The target is the exodeoxyribonuclease VII small subunit from Flammeovirgaceae.

Target sequence (residues unprefixed): MKEFMGKQKEKISYESALKELEEIQLALEQNEVPVDELSEKVKRANFLLEYCQDLLHKTEEDVNKILNREGK

Starting antibody Fv (heavy chain H:, light chain L:, each numbered sequentially): VH: QVQLQESGGGLVQPRGSLKLSCAASGFDFEDDYFNWVRQAPGKGLEWVARINIEAIDYATYYADSVRDRFTISRDDSQSMLYLQMNNLKTEDTGIYYCVRRHYENGPEYWGQGTTLTVSS VL: DIQLTQSPSSLAVSAGEKVTMNCKSSQNLSLFPGLPITLAWYRQKPGQSPKLLIYWASFRQSGVPDRFTGSGSGTDFTLTISSVQAEDLAVYYCKQHSLKSTFGGGTKLEIK

Computed backbone of the complex, before any changes:
């Protein structure tokens, strides 16, 4: 089991992270999350959102290096 | 016990360069992302830069005010965070804080700061 | 870029009083209903480093007294101190953490 204290455990693909985030969002909107699990789901959703944003940023950064390298 | 210690501040002339360091101890350095935050004399807090964990390929983020002049980097094997500052301006004067946060559900820690003065 | 506006810029209250201060974002920080995202509150006492009080809009950092409560979503966030103590004399900052981080301008709290 990965560390509960937030250690990065395994690489999660953007698509897998986005899918899980969307599932949590839907469950929250439909009141399908048990009260005793709500805090954990909110924390997981926040982590997944940050992770997706960071992956997209890294991809954009890498593309910009390629494009800007040629703009000398 | 988590400890963060900044160093390398000092007095520099405009257009000069300086490299700040932050030594970290008491935790798994590689699992955290880091920020530099600065505070000009008598002013509020200003975020400067962030460097992410290896899982995000150490992605970097910069405030517009420092982009292309400052470079954030880390050495996980030595538990060190760095900020290379080039083409310094008087507006860069302030206290620079090293800030550590566990990527997932983690607490956030601040160092005591190191002072940079850019003056002619 | 996301801008954060704090209000009031300063205030003075007596010990024991309730204090509420606000942080307004130029952009919605909640991507999903009911999910506050990376909005944090910090306290900086005179001559000290900032200290994290609240993260994810409403989660109290370990060791922070119960009198500090964060709330809000979307663009409007609040920090409440239920019974102000003398040691709460400080400047309070909100911060958002997205791709780039942004601090608010701060709220200075004085104790009469």
């Amino acid at each position: 089991m990965k560390e509960f204290m937030g250690k990065q455990k395994e690489k999660i693909s953007y698509e897998s992270a986005l899918k899980e985030l969307e599932e949590i969002q839907l469950a929250l909107e439909q009141n399908e999350v048990p009260v005793d699990e709500l805090s954990e789901k909110v924390k997981r959703a926040n982590f997944l959102l940050e992770y997706c944003q960071d992956l997209l940023h890294k991809t954009e950064e890498d593309v910009n290096k390629i494009l800007n390298r040629e703009g000398k | 016990q988590v400890q963060l210690q900044e160093s390398g501040g000092g007095l520099v002339q405009p257009r000069g360069s300086l490299k700040l360091s932050c030594a970290a101890s008491g935790f798994d350095f590689e699992d955290d992302y880091f920020n530099w935050v600065r505070q000009a004399p008598g002013k509020g807090l200003e975020w400067v830069a962030r460097i992410n964990i290896e899982a995000i390929d150490y992605a970097t983020y910069y405030a517009d005010s420092v982009r292309d002049r400052f470079t954030i980097s880390r050495d996980d094997s030595q538990s060190m965070l760095y900020l290379q500052m080039n083409n310094l301006k008087t507006e860069d004067t302030g206290i620079y804080y090293c800030v550590r946060r566990h990527y997932e559900n983690g607490p956030e820690y601040w160092g005591q700061g190191t002072t940079l003065t850019v003056s002619s | 870029d996301i801008q954060l506006t704090q209000s009031p810029s300063s205030l003075a209250v007596s010990a024991g009083e309730k204090v509420t201060m606000n942080c307004k974002s130029s952009q919605n920080l909640s991507l999903f209903p009911g999910l506050p995202i990376t909005l944090a509150w910090y306290r900086q006492k005179p001559g000290q480093s900032p200290k994290l009080l609240i993260y994810w809009a409403s989660f109290r950092q370990s060791g922070v007294p119960d009198r500090f409560t964060g709330s809000g979503s979307g663009t409007d966030f609040t920090l409440t101190i239920s019974s102000v103590q003398a040691e709460d004399l400080a400047v309070y900052y909100c911060k958002q953490h997205s791709l780039k981080s942004t601090f608010g301008g701060g709220t200075k709290l004085e104790i009469k």

All structures and binding outcomes here are computed predictions, not laboratory measurements.

## Mutant 1: H:D57G

Problem: H:D57, in CDR-H2, rests against target K58. Say whether H:D57G is predicted to hurt or help binding.

Solution: It helps, and the mutant becomes the current lead. The glycine makes a backbone hydrogen bond to K58, and H:T60 adds one to E61. Dropping the side chain may let the loop settle closer to the target helix.

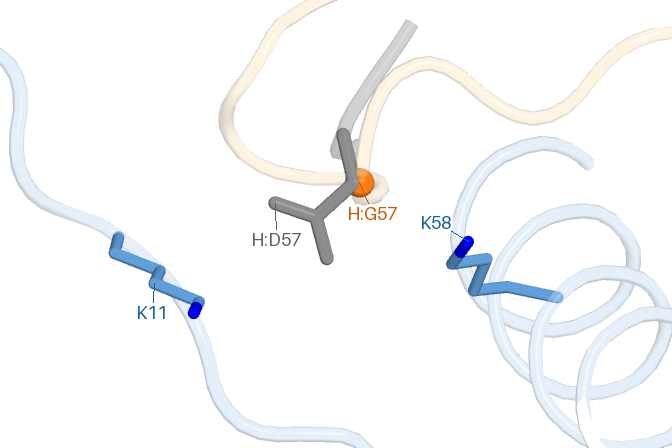
H:D57G beside target K11 and K58, with the old side chain gray, the new one orange and target residues blue. In every panel, a dashed line is a polar contact in that particular model; the text follows the consensus of the predictions, so the two can differ.

## Mutant 2: H:I56F and H:G57I

Problem: H:I56 packs against target Y51, D54 and L55, next to the backbone bond from H:G57 to K58. Would H:I56F with H:G57I be expected to disrupt binding?

Solution: Yes, predicted binding falls far below the current lead, and no reliable complex emerges. Two larger side chains may crowd a closely fitting loop, though neither swap can be blamed individually.

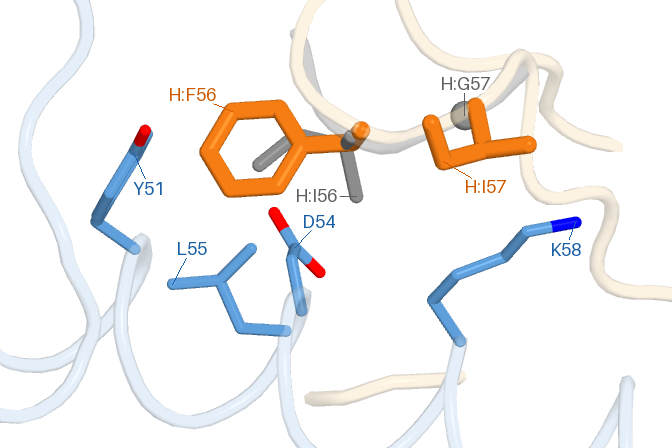
H:I56F and H:G57I laid onto the earlier pose, with target Y51, D54, L55 and K58.

## Mutant 3: H:Y103I and L:F32T

Problem: H:Y103, in CDR-H3, lies against target F47, Y51 and D54 and hydrogen-bonds to D54. L:F32, in CDR-L1, contacts L21 and Q25. Good or bad for predicted binding: H:Y103I with L:F32T?

Solution: Very bad, and the antibody cannot be placed with confidence. Two aromatic rings disappear together, and isoleucine has no hydroxyl to offer D54. Either loss could account for the drop.

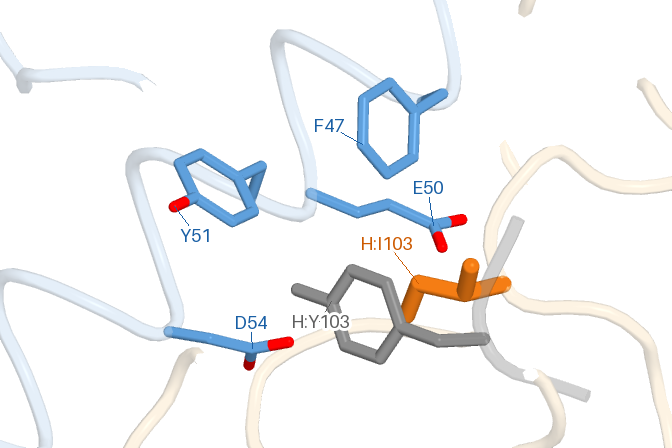
H:Y103I with target F47, E50, Y51 and D54.

## Mutant 4: H:D31L and H:Y103A

Problem: H:D31, in CDR-H1, grazes target K9, while H:Y103 covers F47 and Y51 and bonds to D54. Say whether H:D31L with H:Y103A should hurt or help binding.

Solution: The pair hurts predicted binding. The leucine packs against K9 and H:R50 gains a salt bridge to D54, but the alanine only brushes Q8 and F47. Losing the tyrosine's broad ring and hydroxyl plausibly outweighs the gains, although removing a negative charge near K9 may also matter.

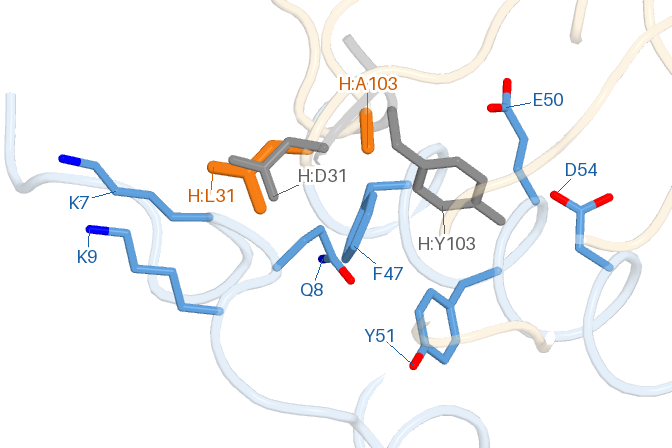
H:Y103A and H:D31L with target residues including K9, F47, Y51 and D54.

## Mutant 5: H:N52H and H:E104D

Problem: H:N52, in CDR-H2, hydrogen-bonds to target D54, and H:E104, in CDR-H3, leans on F47. Would H:N52H with H:E104D disrupt the modelled binding?

Solution: Yes, severely, leaving no trustworthy pose. Histidine may be the wrong shape to repeat the asparagine's bond, and aspartate has less carbon chain to lay against F47. These possible costs cannot be separated here.

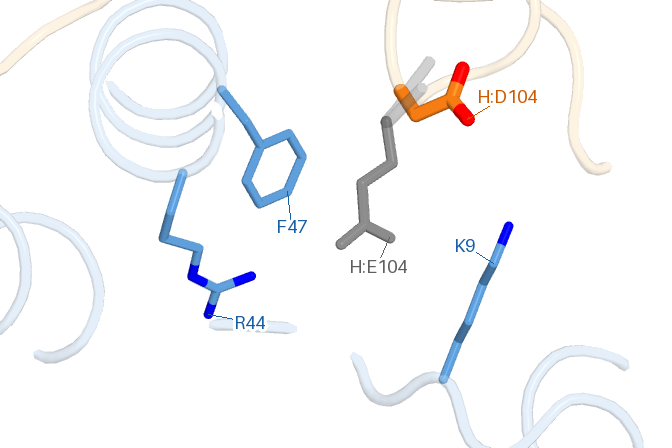
H:E104D laid onto the earlier pose, with target K9, R44 and F47.

## Mutant 6: H:H102D and H:P107E

Problem: H:H102 and H:P107 sit in CDR-H3, and neither keeps steady contact with the target. Good or bad for computed binding: H:H102D with H:P107E?

Solution: Good, and this becomes the current lead, retaining H:D57G. The new residues make no steady contact either, but the pose shifts. H:R101 gains a salt bridge to target E50, L:L35 meets L49 and L:P36 meets N46, while some hydrogen bonds go, including that from H:G57 to K58. The benefit seems indirect, perhaps through a change in loop shape or charge.

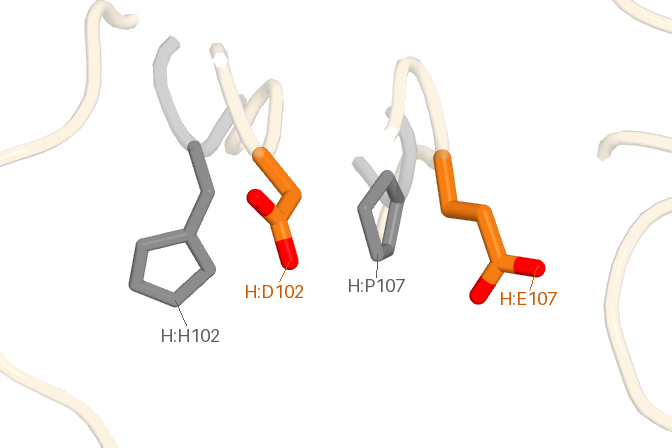
H:H102D and H:P107E, with no target residue near enough to be drawn.

## Mutant 7: H:N52Q and H:Y103V

Problem: H:N52 and H:Y103 both hydrogen-bond to target D54, and the tyrosine also packs against F47 and Y51. Say whether H:N52Q with H:Y103V is expected to hurt or help binding.

Solution: Predicted binding suffers badly, and no dependable pose is found. Glutamine moves the amide one carbon farther out, and valine has neither ring nor hydroxyl. Disturbing both partners of D54 at once is a likely cause.

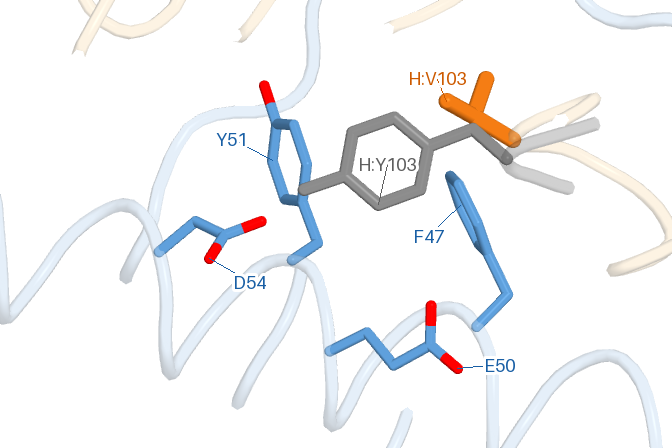
H:Y103V with target F47, E50, Y51 and D54.

## Mutant 8: H:Y33V

Problem: H:Y33, in CDR-H1, only just reaches target E50. Would H:Y33V be predicted to disrupt binding?

Solution: No, binding looks about the same, and the current lead keeps its tyrosine. Valine makes no steady contact, and small gains and losses appear elsewhere. In this pose the tyrosine probably contributes too little to be missed.

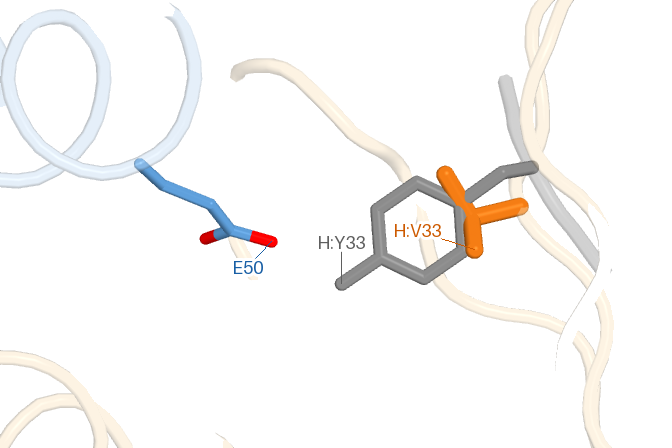
H:Y33V with target E50.

## Mutant 9: H:A59N and L:L31S

Problem: H:A59, in CDR-H2, lightly touches target K58, and L:L31, in CDR-L1, has no regular partner. Good or bad for modelled binding: H:A59N with L:L31S?

Solution: Bad. The asparagine packs against K58 and hydrogen-bonds to E61, and the serine packs against L49 and bonds to Q53. However, L:L35 lets go of L49 and L:P36 of N46. The new polar contacts may not repay the cost of shedding water, but the contacts alone do not explain the decline.

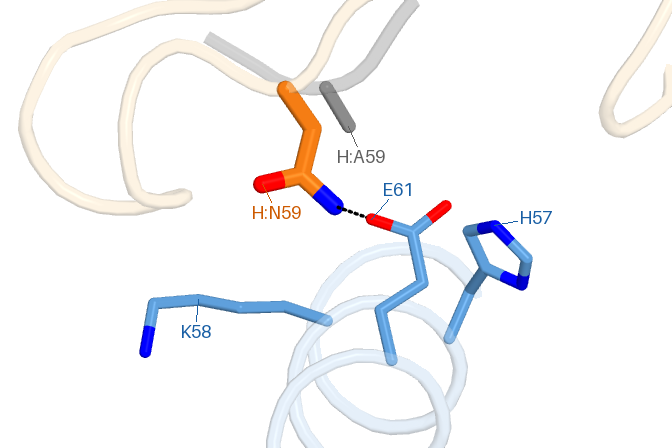
H:A59N with target H57, K58 and E61.

## Mutant 10: L:F59P and L:H97Y

Problem: L:F59, in CDR-L2, packs against target V42 and K43, and L:H97, in CDR-L3, skims E50. Say whether L:F59P with L:H97Y hurts or helps in the prediction.

Solution: It hurts. The proline has no lasting contact, the tyrosine still only skims E50, and L:Y55 loses its hydrogen bond to K43. The missing phenyl ring is the likelier cause, since it suits the nonpolar surface of valine and the lysine's carbon chain.

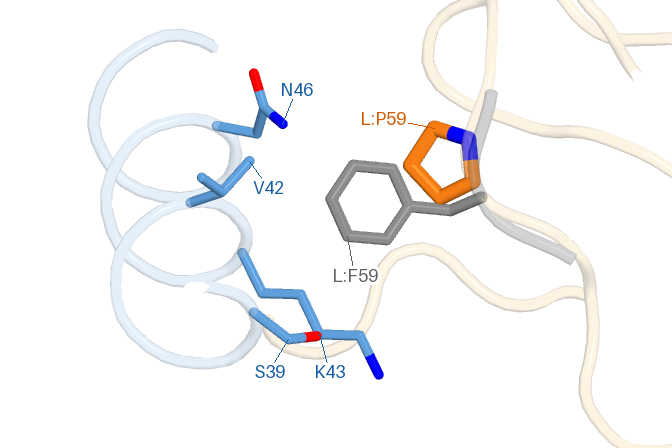
L:F59P with target S39, V42, K43 and N46.

## Mutant 11: L:P36K and L:T38N

Problem: In CDR-L1, L:P36 rests on target N46, and L:T38 has marginal contact with E50. Would L:P36K with L:T38N be expected to disrupt binding?

Solution: No, predicted binding improves, and both swaps join the current lead. The lysine lies along N46, L49 and E50, with a backbone hydrogen bond to N46 and another hydrogen bond to Q53. The asparagine makes no steady contact, while H:Y33 now packs against and bonds to E50. Lysine's long chain and positive tip plausibly suit this partly nonpolar, partly acidic patch, though the swap is not tested alone.

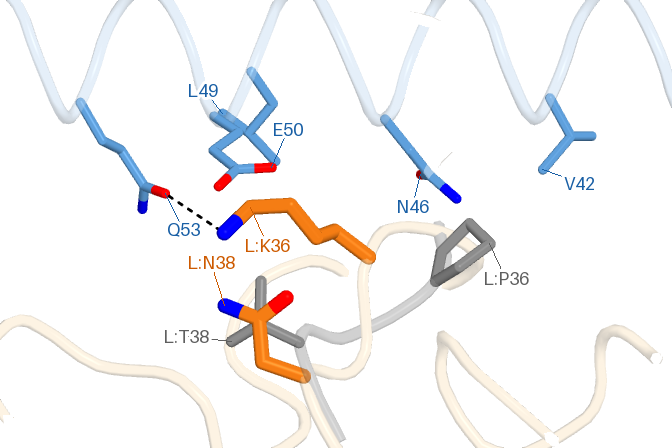
L:P36K and L:T38N with target V42, N46, L49, E50 and Q53.

## Mutant 12: H:I56L

Problem: H:I56 sits against target Y51, D54 and L55. Good or bad for predicted binding: H:I56L?

Solution: Bad. Leucine touches the same residues and H:R50 gains a salt bridge to D54, but L:K36 loses its bond to Q53. The two side chains differ only in where they branch, which suggests that this site is sensitive to shape as well as hydrophobicity.

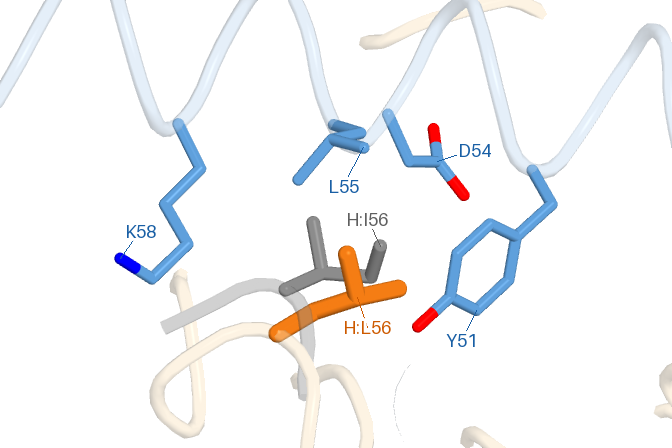
H:I56L with target Y51, D54, L55 and K58.

## Mutant 13: L:L35I and L:F59G

Problem: L:L35, in CDR-L1, brushes target A45, N46 and L49, and L:F59 covers V42 and K43. Say whether L:L35I with L:F59G should hurt or help binding.

Solution: The predicted damage is large. Isoleucine only grazes A45 and N46, glycine makes no steady contact, and L:K36 loses its hold on N46 and L49. L:F32 picks up L21 and Q25, but the light chain has probably lost too much of its grip on the helix.

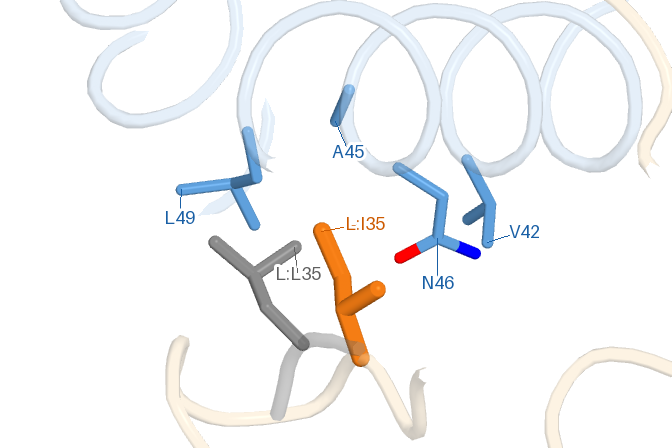
L:L35I with target V42, A45, N46 and L49.

## Mutant 14: H:N105S and L:I37P

Problem: H:N105, in CDR-H3, is just within reach of target K43, and L:I37, in CDR-L1, has no steady contact. Would H:N105S with L:I37P disrupt computed binding?

Solution: No, it looks essentially undisturbed, and the current lead stands. Neither new residue engages the target. L:K36 loses packing against N46, L49 and E50, while L:W56 gains F47 and L:F59 gains S39, so the changes may cancel.

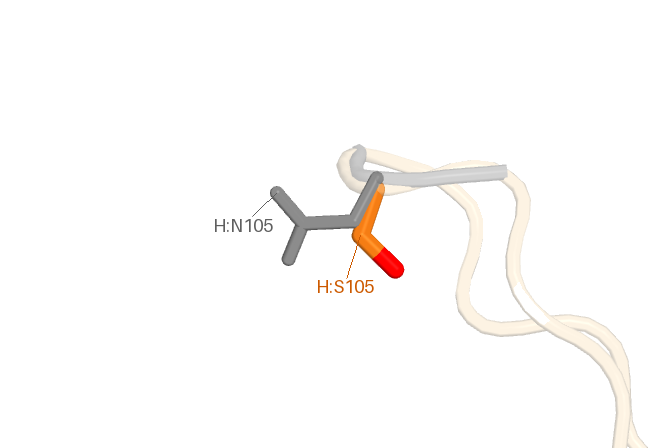
H:N105S, with no target residue close enough to show.

## Mutant 15: L:K100R

Problem: L:K100, in CDR-L3, makes no consistent contact with the target. Good or bad for modelled binding: L:K100R?

Solution: Neither, and the swap is not kept. Arginine preserves the charge and also stays clear of the target, so there is probably little for the interface to respond to.

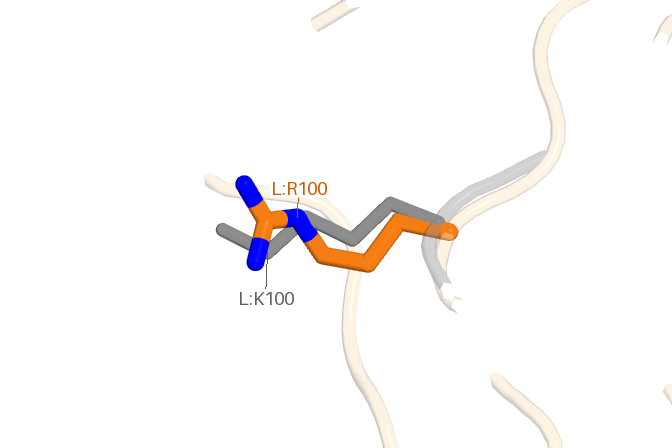
L:K100R, with no target residue in drawing range.

## Mutant 16: H:Y103W

Problem: H:Y103 packs against target F47, E50 and Y51 and hydrogen-bonds to D54. Say whether H:Y103W is predicted to hurt or help binding.

Solution: It hurts. Tryptophan keeps the packing and touches D54 but makes no hydrogen bond to it. L:Y55 also loses its bond to K43, and new salt bridges from H:R50 to E50 and D54 do not compensate. This single swap suggests that the site needs tyrosine's size and hydroxyl, beyond simply an aromatic ring.

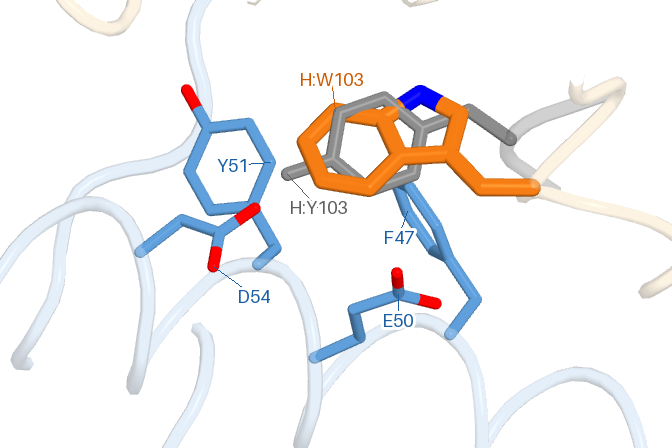
H:Y103W with target F47, E50, Y51 and D54.

## What the target wants

The best design is mutant 11, carrying H:D57G, H:H102D, H:P107E, L:P36K and L:T38N. It is predicted to bind far better than the start, with moderate confidence in the interface.

Final sequence: VH: QVQLQESGGGLVQPRGSLKLSCAASGFDFEDDYFNWVRQAPGKGLEWVARINIEAIGYATYYADSVRDRFTISRDDSQSMLYLQMNNLKTEDTGIYYCVRRDYENGEEYWGQGTTLTVSS VL: DIQLTQSPSSLAVSAGEKVTMNCKSSQNLSLFPGLKINLAWYRQKPGQSPKLLIYWASFRQSGVPDRFTGSGSGTDFTLTISSVQAEDLAVYYCKQHSLKSTFGGGTKLEIK

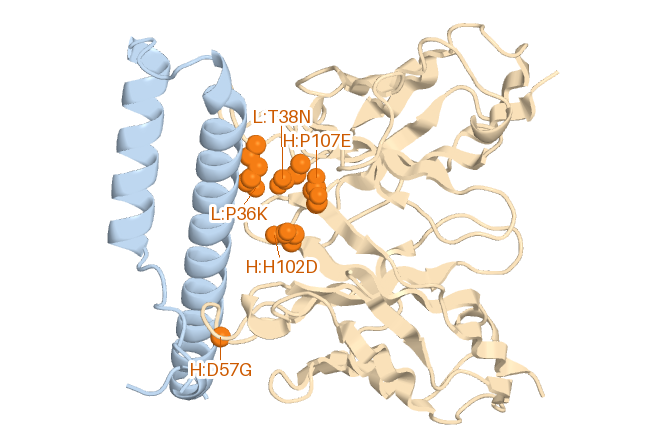
The final complex, with the target pale blue, the antibody pale orange and the changed side chains as orange spheres.

The predictions favor an antibody lying along the target's helical surface from V42 to H57. At its center they favor tyrosine at H:103 over F47 and Y51, isoleucine at H:56 against Y51 and L55, and hydrogen bonds to D54 from H:Y103 and H:N52. Acidic E50 takes a salt bridge from H:R101 and hydrogen bonds from H:Y33 and L:H97, while K9 pairs with the acidic H:D31 and H:E104.

On the light chain, they favor aromatic rings at L:56 and L:59 around V42, K43 and N46, and a lysine at L:36 reaching toward Q53. Glycine at H:57 is preferred to aspartate, and the acidic pair at H:102 and H:107 appears to help without steady contact.

The changes to avoid are replacing H:Y103, reshaping H:I56 and, on the evidence of paired swaps only, altering H:N52 or removing the ring at L:59. An extra hydrogen bond or salt bridge does not by itself improve predicted binding, especially when existing contacts loosen to make room for it.